# Substitutions in a minibinder against holo-[acyl-carrier-protein] synthase

The target, a holo-[acyl-carrier-protein] synthase from an unclassified Acidobacteriota bacterium: MIPGVDIVSVMRIEKALSRFGEQFVSRILTPEEQSLYRNRKDSIQFLAGRFAAKEAIYKAAGIPNLTWQRVNVLPEGGKPVVRIDGHLRQNIQISISHEKEYAIALAICTISEKPEPDKSRREIL

The starting binder, 64 residues long: RRRDWERRVRRFAELLLRSLSEGNEELLREALEMYKRLFREGDEDQRKAIKKIYVAAKELVRSQ

Predicted complex (target, then binder):
């Protein structure tokens, strides 16, 4: 089990948004996440939460070059669900918390538990 | 400084998650000492954040 943590100042996100506008948003959020961002009263906190979440996921997952757009964090059944490159990552669990001044994300990446053996796959060694 | 607090809290949360995941009592004790210091030194918003981290970490590991 590999932890990843990020905490980010909401004020710093707000300043970046003020300075760079929609370029900042579109860098961090996927199109699907941008839809959620625009429909919220707390949009800056949402953006800060996703920023922190993607940083935490990057640290926990150990996937090289895991860029912002490769990670999608959308709610399903009231909890955040992680997709990377369009694939559901059930072995990555995250928590996103907000305070007035901070967005906090915790991620844990478990080594996948062995399901039934993959009978279609042949091992080289 | 505020970035120093962020760094210290991140280290706290990482240690807490690791200690809970591994069941390591020594690491957990270290994490709880960091919690106490951060809580004592923090303002109201910082204390709320630290409490939320503690609860979230326990819930996140328990759900595994």
């Amino acid at each position: 089990m590999i932890p990843g943590v990020d905490i980010v100042s909401v004020m710093r996100i707000e300043k970046a948004l003020s300075r760079f506008g929609e370029q900042f948003v579109s860098r961090i959020l996927t199109p699907e996440e941008q839809s959620l961002y625009r429909n919220r009263k707390d949009s800056i906190q949402f953006l800060a939460g996703r920023f922190a979440a993607k940083e935490a996921i990057y640290k926990a997952a150990g996937i090289p070059n895991l860029t912002w757009q490769r990670v999608n964090v959308l709610p399903e059944g009231g909890k955040p669900v992680v997709r990377i490159d369009g694939h559901l990552r059930q072995n990555i669990q995250i928590s996103i918390s907000h305070e007035k001044e901070y967005a906090i994300a915790l991620a844990i990446c478990t080594i996948s538990e062995k399901p039934e053996p993959d009978k279609s796959r042949r091992e080289i060694l | 400084r505020r970035r120093d607090w962020e760094r210290r809290v991140r280290r706290f949360a990482e240690l807490l998650l690791r200690s809970l995941s591994e069941g390591n009592e020594e690491l957990l004790r270290e994490a709880l000492e960091m919690y106490k210091r951060l809580f004592r030194e923090g303002d109201e918003d910082q204390r709320k954040a630290i409490k939320k981290i503690y609860v979230a970490a326990k819930e996140l590991v328990r759900s595994q």

The site lay mostly on the target's β-strands, with hydrophobic P3, V5, I7, I104, L106 and I108, aromatic Y102, and a charged stretch from E99 to E101. The binder approached it with helices 1 and 3. All structures and outcomes here were predicted by computer, and none was measured. Each variant was compared with the parent, the best design up to that point.

## 1. A to V at position 49

With A to V at position 49, in helix 3, the variant ranked higher. Alanine had only grazed target E99 and I104, whereas valine rested against both. Its extra methyl groups probably filled spare room between I104 and the nonpolar stem of E99. This variant became the parent.

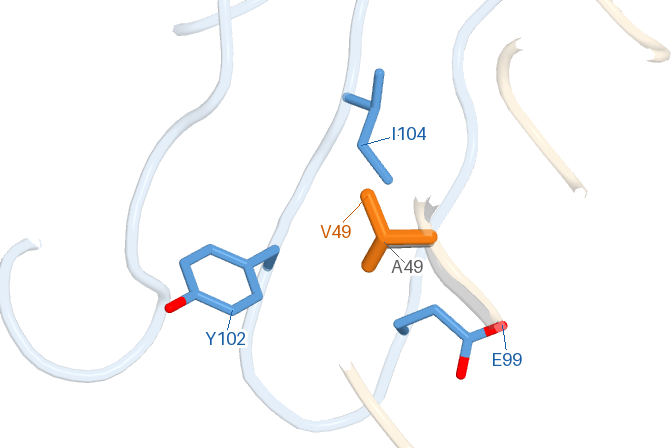
A to V at position 49 near target E99, Y102 and I104, with the old side chain gray, the new one orange and target residues blue. Throughout, dashed lines are the polar contacts of just the one model drawn; some don't hold up in repeat predictions, and the text doesn't count them.

## 2. R to G at position 2

Changing R to G at position 2, at the start of helix 1, left the ranking about the same. Arginine had formed a salt bridge with target E101, and glycine made no lasting contact. The bridge apparently contributed little, so the parent stayed.

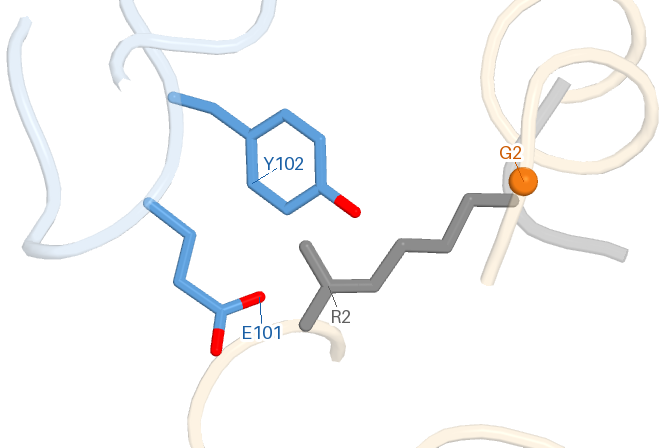
R to G at position 2, with target E101 and Y102.

## 3. R to K at position 2

R to K at position 2 also ranked level with the parent. Lysine preserved the positive charge and the bridge to target E101, but offered no advantage and was not kept.

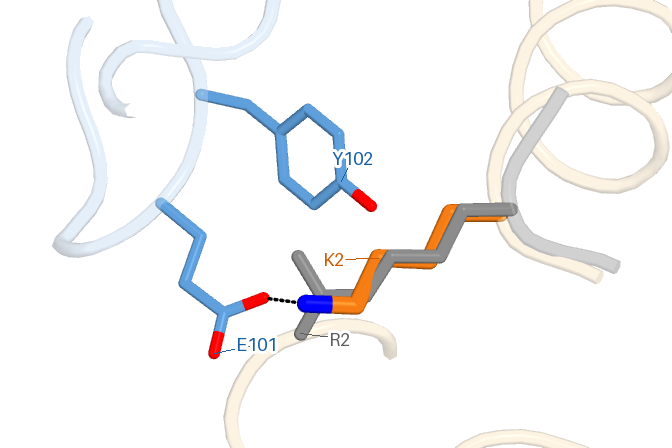
R to K at position 2, beside target E101 and Y102.

## 4. R to E at position 3

Substituting R to E at position 3 made no real difference. Arginine had sat near target R12, a potentially repulsive pairing. Glutamate removed it without finding a stable partner, suggesting that the repulsion had been mild. The parent was retained.

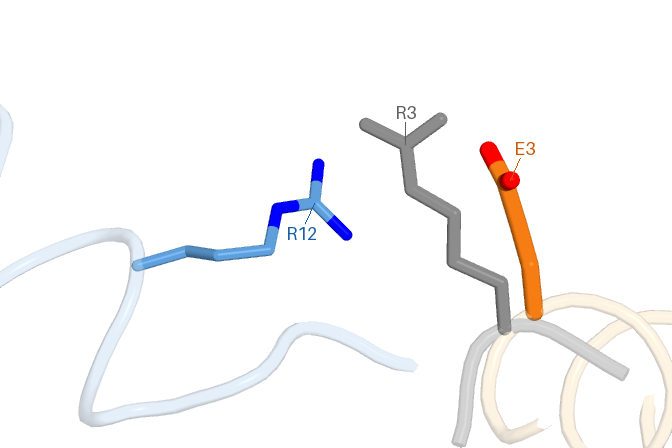
R to E at position 3, with target R12.

## 5. R to H at position 2 and V to T at position 9

The variant with R to H at position 2 and V to T at position 9 tied with the parent and was set aside. Histidine gave up the bridge to target E101 and merely brushed Y102. Threonine, shaped much like valine, still lay against target I7. Elsewhere, binder Q46 gained a hydrogen bond to target Y102, while binder D43 approached the like-charged E101.

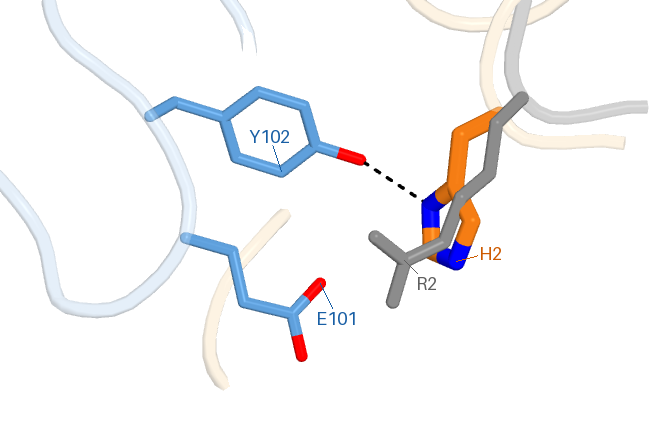
R to H at position 2, with target E101 and Y102.

## 6. L to I at position 17

L to I at position 17, in helix 1, had little effect on rank. Both isomers touched target P3, L106 and I108, so this hydrophobic patch seemed to accept either branching pattern. Leucine stayed.

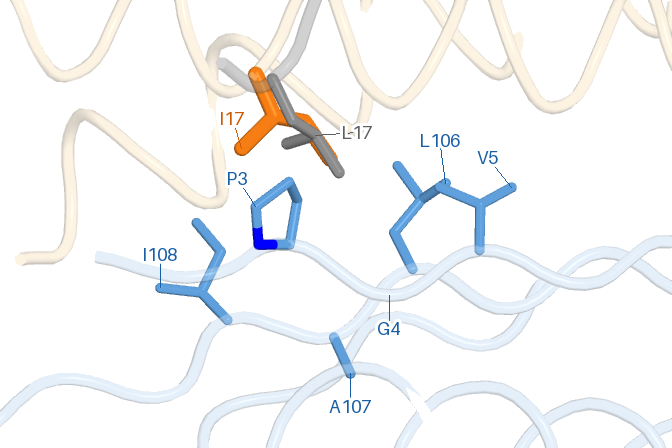
L to I at position 17, among target P3, V5, L106 and I108.

## 7. A to P at position 13

With A to P at position 13, the variant ranked far lower and was discarded. Proline kept alanine's contact with target V5 and reached L106, but binder R10 lost touch with V5. Proline lacks a backbone amide hydrogen and is bulkier than alanine, so it may have distorted helix 1 or crowded the interface.

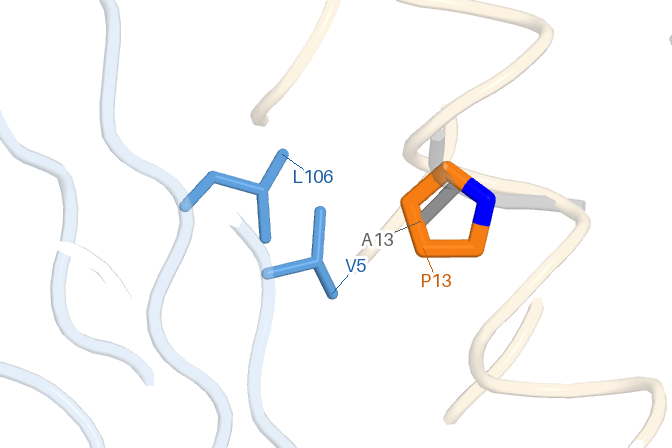
A to P at position 13, with target V5 and L106.

## 8. R to I at position 10 and D to E at position 45

Together, R to I at position 10 and D to E at position 45 ranked higher. Arginine had touched target V5 and I7 while placing its charge near the positive K59 and R122. Isoleucine shed that conflict and lay along V5, D6 and I7.

In helix 3, aspartate had sat near the acidic target E99 and E101. The longer glutamate remained near those charges but also nestled against E99, K100 and E101, hydrogen bonding to the backbone of the latter two. Either substitution could explain the gain, and both entered the new parent.

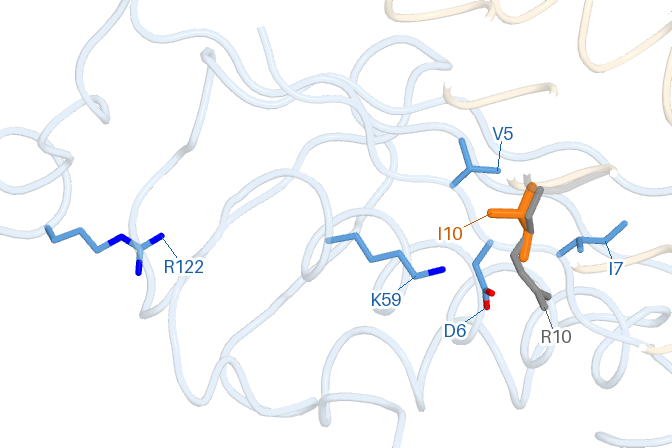
R to I at position 10, with target V5, D6, I7, K59 and R122.

## 9. E to M at position 6

E to M at position 6 left the rank essentially unchanged. Methionine covered target I7 and Y102, as glutamate had. Binder R2, E45 and Q46 gained contacts with Y102, while binder L60 lost target A107. The greasier side chain brought no net benefit and was dropped.

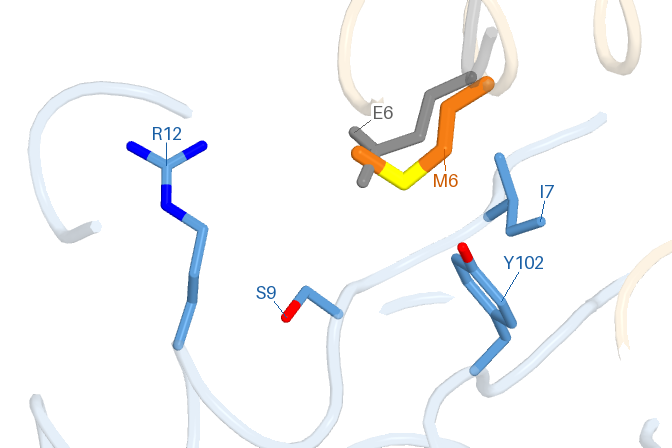
E to M at position 6, near target I7, S9, R12 and Y102.

## 10. W to F at position 5

W to F at position 5 ranked alongside the parent, which stayed. Tryptophan had spanned target I7 and Y102, but the smaller ring reached only Y102. Binder V49 also met Y102, perhaps compensating.

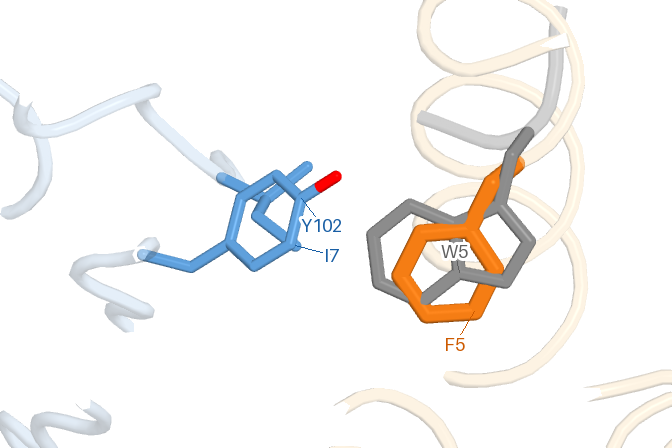
W to F at position 5, with target I7 and Y102.

## 11. W to F at position 5 and E to M at position 6

Combining W to F at position 5 with E to M at position 6 did not shift the ranking either. Methionine held target I7 and Y102, but phenylalanine had no persistent contact, suggesting that position 5 was no essential anchor. Binder V49 gained target Y102, and binder E45 no longer rested against target E99. Neither substitution was kept.

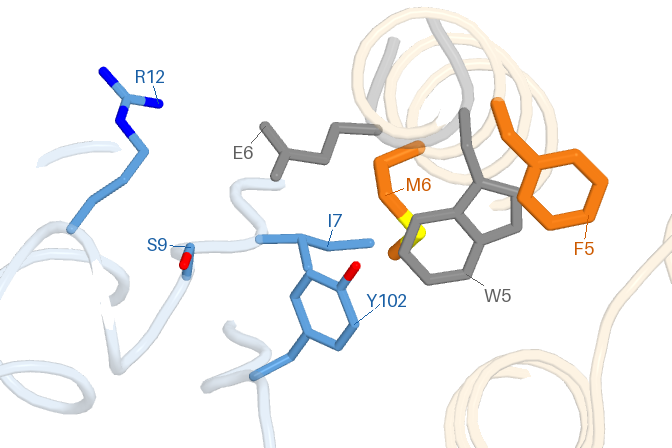
W to F at position 5 and E to M at position 6, near target I7, S9, R12 and Y102.

## 12. W to F at position 5 and K to R at position 48

Pairing W to F at position 5 with K to R at position 48 produced another tie. Phenylalanine touched only target Y102, which also gained contacts from binder E45, Q46 and V49. Arginine kept lysine's contact with target E99 and added a salt bridge to it. Since phenylalanine alone had been neutral, the bridge seemed to add little. The parent stood.

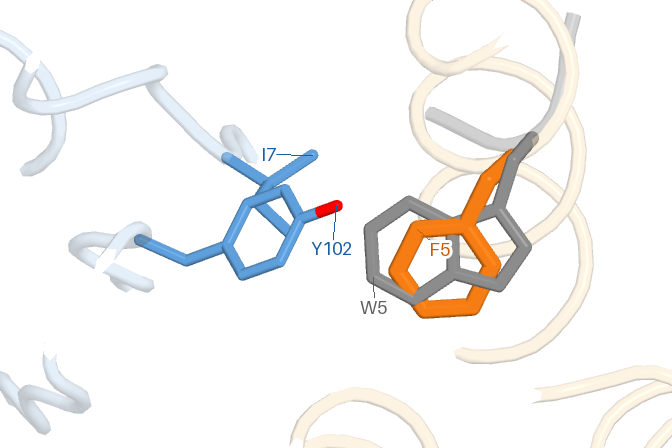
W to F at position 5, beside target I7 and Y102.

## 13. R to E at position 2 and E to M at position 6

The variant carrying R to E at position 2 and E to M at position 6 ranked about the same and was not adopted. In this parent, R2 only skimmed target M11 and Y102. Glutamate lay against Y102 and hydrogen bonded to it, but approached the negative E101. Methionine added target V8 to I7 and Y102. Position 2 thus appeared to tolerate even reversed charge.

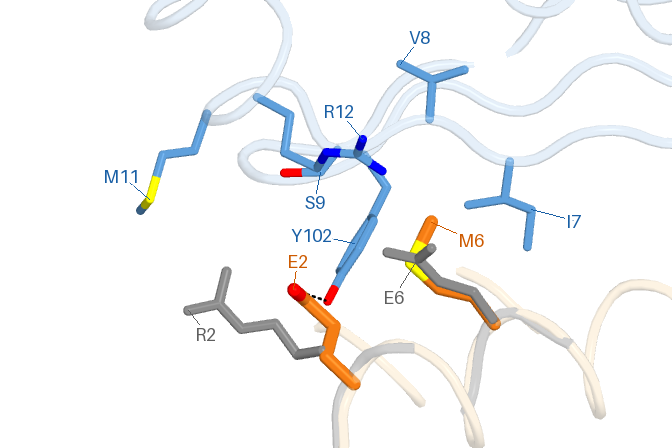
R to E at position 2 and E to M at position 6, with target I7, V8, M11 and Y102.

## 14. A to W at position 56

A to W at position 56, in helix 3, ranked far lower. Alanine had lightly touched target S95, S97 and L106, and tryptophan pressed against these and I96. Meanwhile, binder K48 lost its contact with target E99, and binder K52 lost its hydrogen bond to the target H98 backbone. The large ring probably displaced the helix, so alanine stayed.

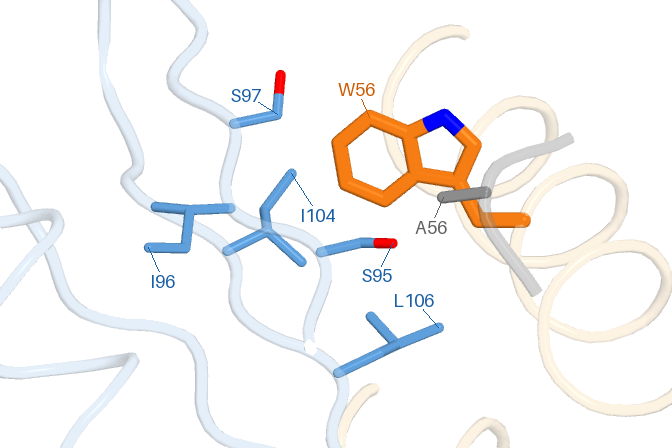
W in place of A at position 56, over target S95, I96, S97 and L106.

## 15. L to M at position 60

After L to M at position 60, the rank held steady. Flexible methionine kept leucine's contacts with target Q93, I94, L106, A107 and I108 and added S95, while binder Q64 lost target I108. Either hydrophobic side chain seemed to suit this surface, and leucine was retained.

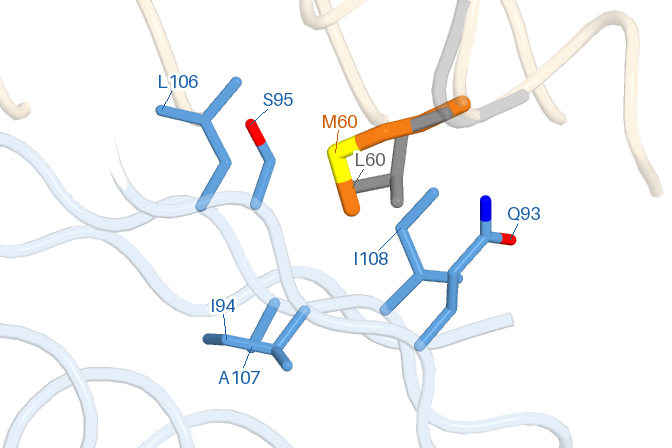
L to M at position 60, with target Q93, I94, S95, L106, A107 and I108.

## 16. A to L at position 13 and S to E at position 63

A to L at position 13 with S to E at position 63 ranked lower and was rejected. Leucine reached beyond target V5 to L106, and glutamate formed a salt bridge with target K79 where serine had had no regular partner. Binder E45, however, slipped away from target E99 and K100. Crowding at position 13 would fit the proline result too, but neither substitution was tested alone.

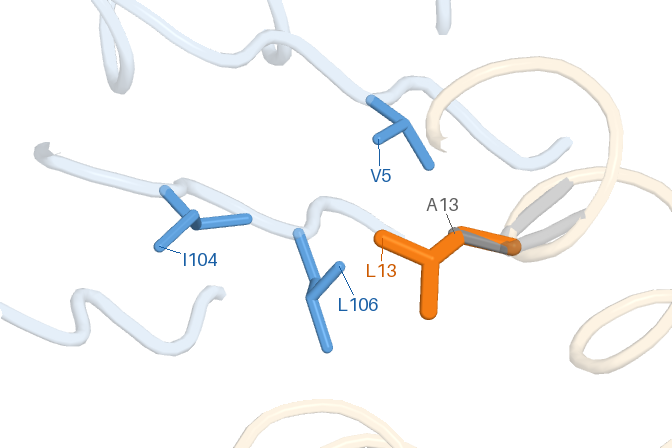
A to L at position 13, with target V5, I104 and L106.

## 17. E to Y at position 45 and V to I at position 49

With E to Y at position 45 and V to I at position 49, the variant ranked level with the parent, which was kept. Tyrosine removed the like-charge pairing, preserved the backbone hydrogen bonds to target K100 and E101, and leaned on E101 and Y102 rather than E99 and K100. Isoleucine matched valine's contacts with target E99 and I104. Binder K48 traded packing for a salt bridge with E99, and binder K52 lost its bond to the target H98 backbone. Gains and losses may have cancelled.

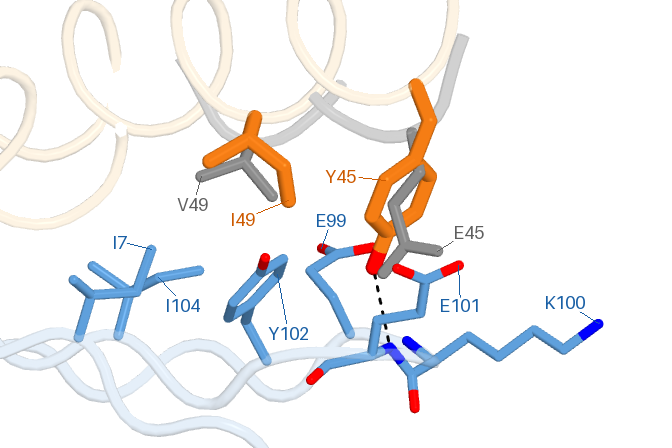
E to Y at position 45 and V to I at position 49, near target E99, K100, E101, Y102 and I104.

## The resulting design

The best design overall came from variant 8: RRRDWERRVIRFAELLLRSLSEGNEELLREALEMYKRLFREGDEEQRKVIKKIYVAAKELVRSQ

It carried R to I at position 10, D to E at position 45 and A to V at position 49. It ranked higher than the starting binder, and its interface was predicted with confidence.

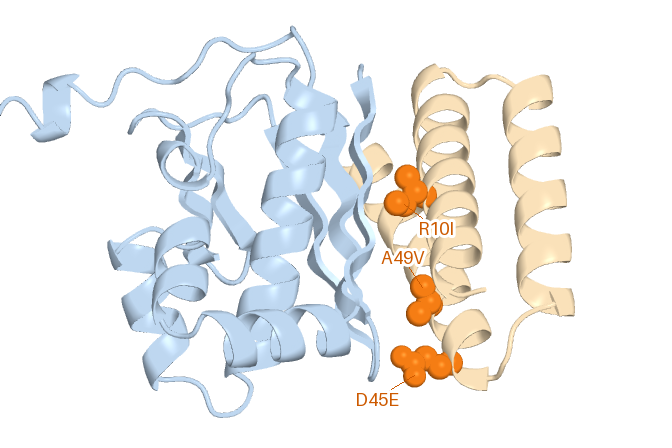
The final complex, with the target pale blue, the binder pale orange and side chains that differ from the start as orange spheres.

## What this target wants from a binder

The predictions favored close-fitting hydrophobic side chains along the target's strands. On the binder, that meant valine at 49 and isoleucine at 53 against target I104, leucine or isoleucine at 17 against P3 and I108, and leucine or methionine at 60 across L106 to I108. Valine at 49 was the only gain traced to a single substitution.

Isoleucine at binder position 10, covering target V5 to I7, was favored jointly with glutamate at 45, which hydrogen bonded to the K100 and E101 backbone. Binder K48 and K52 complemented target E99. Positions 2, 3, 5 and 6 tolerated the changes tried, and no variant with an added salt bridge ranked higher.

The predictions argued against proline at 13 and tryptophan at 56, and less certainly against leucine at 13. Alanine was the favored choice at both positions, where larger residues touched more of the target while contacts elsewhere were lost.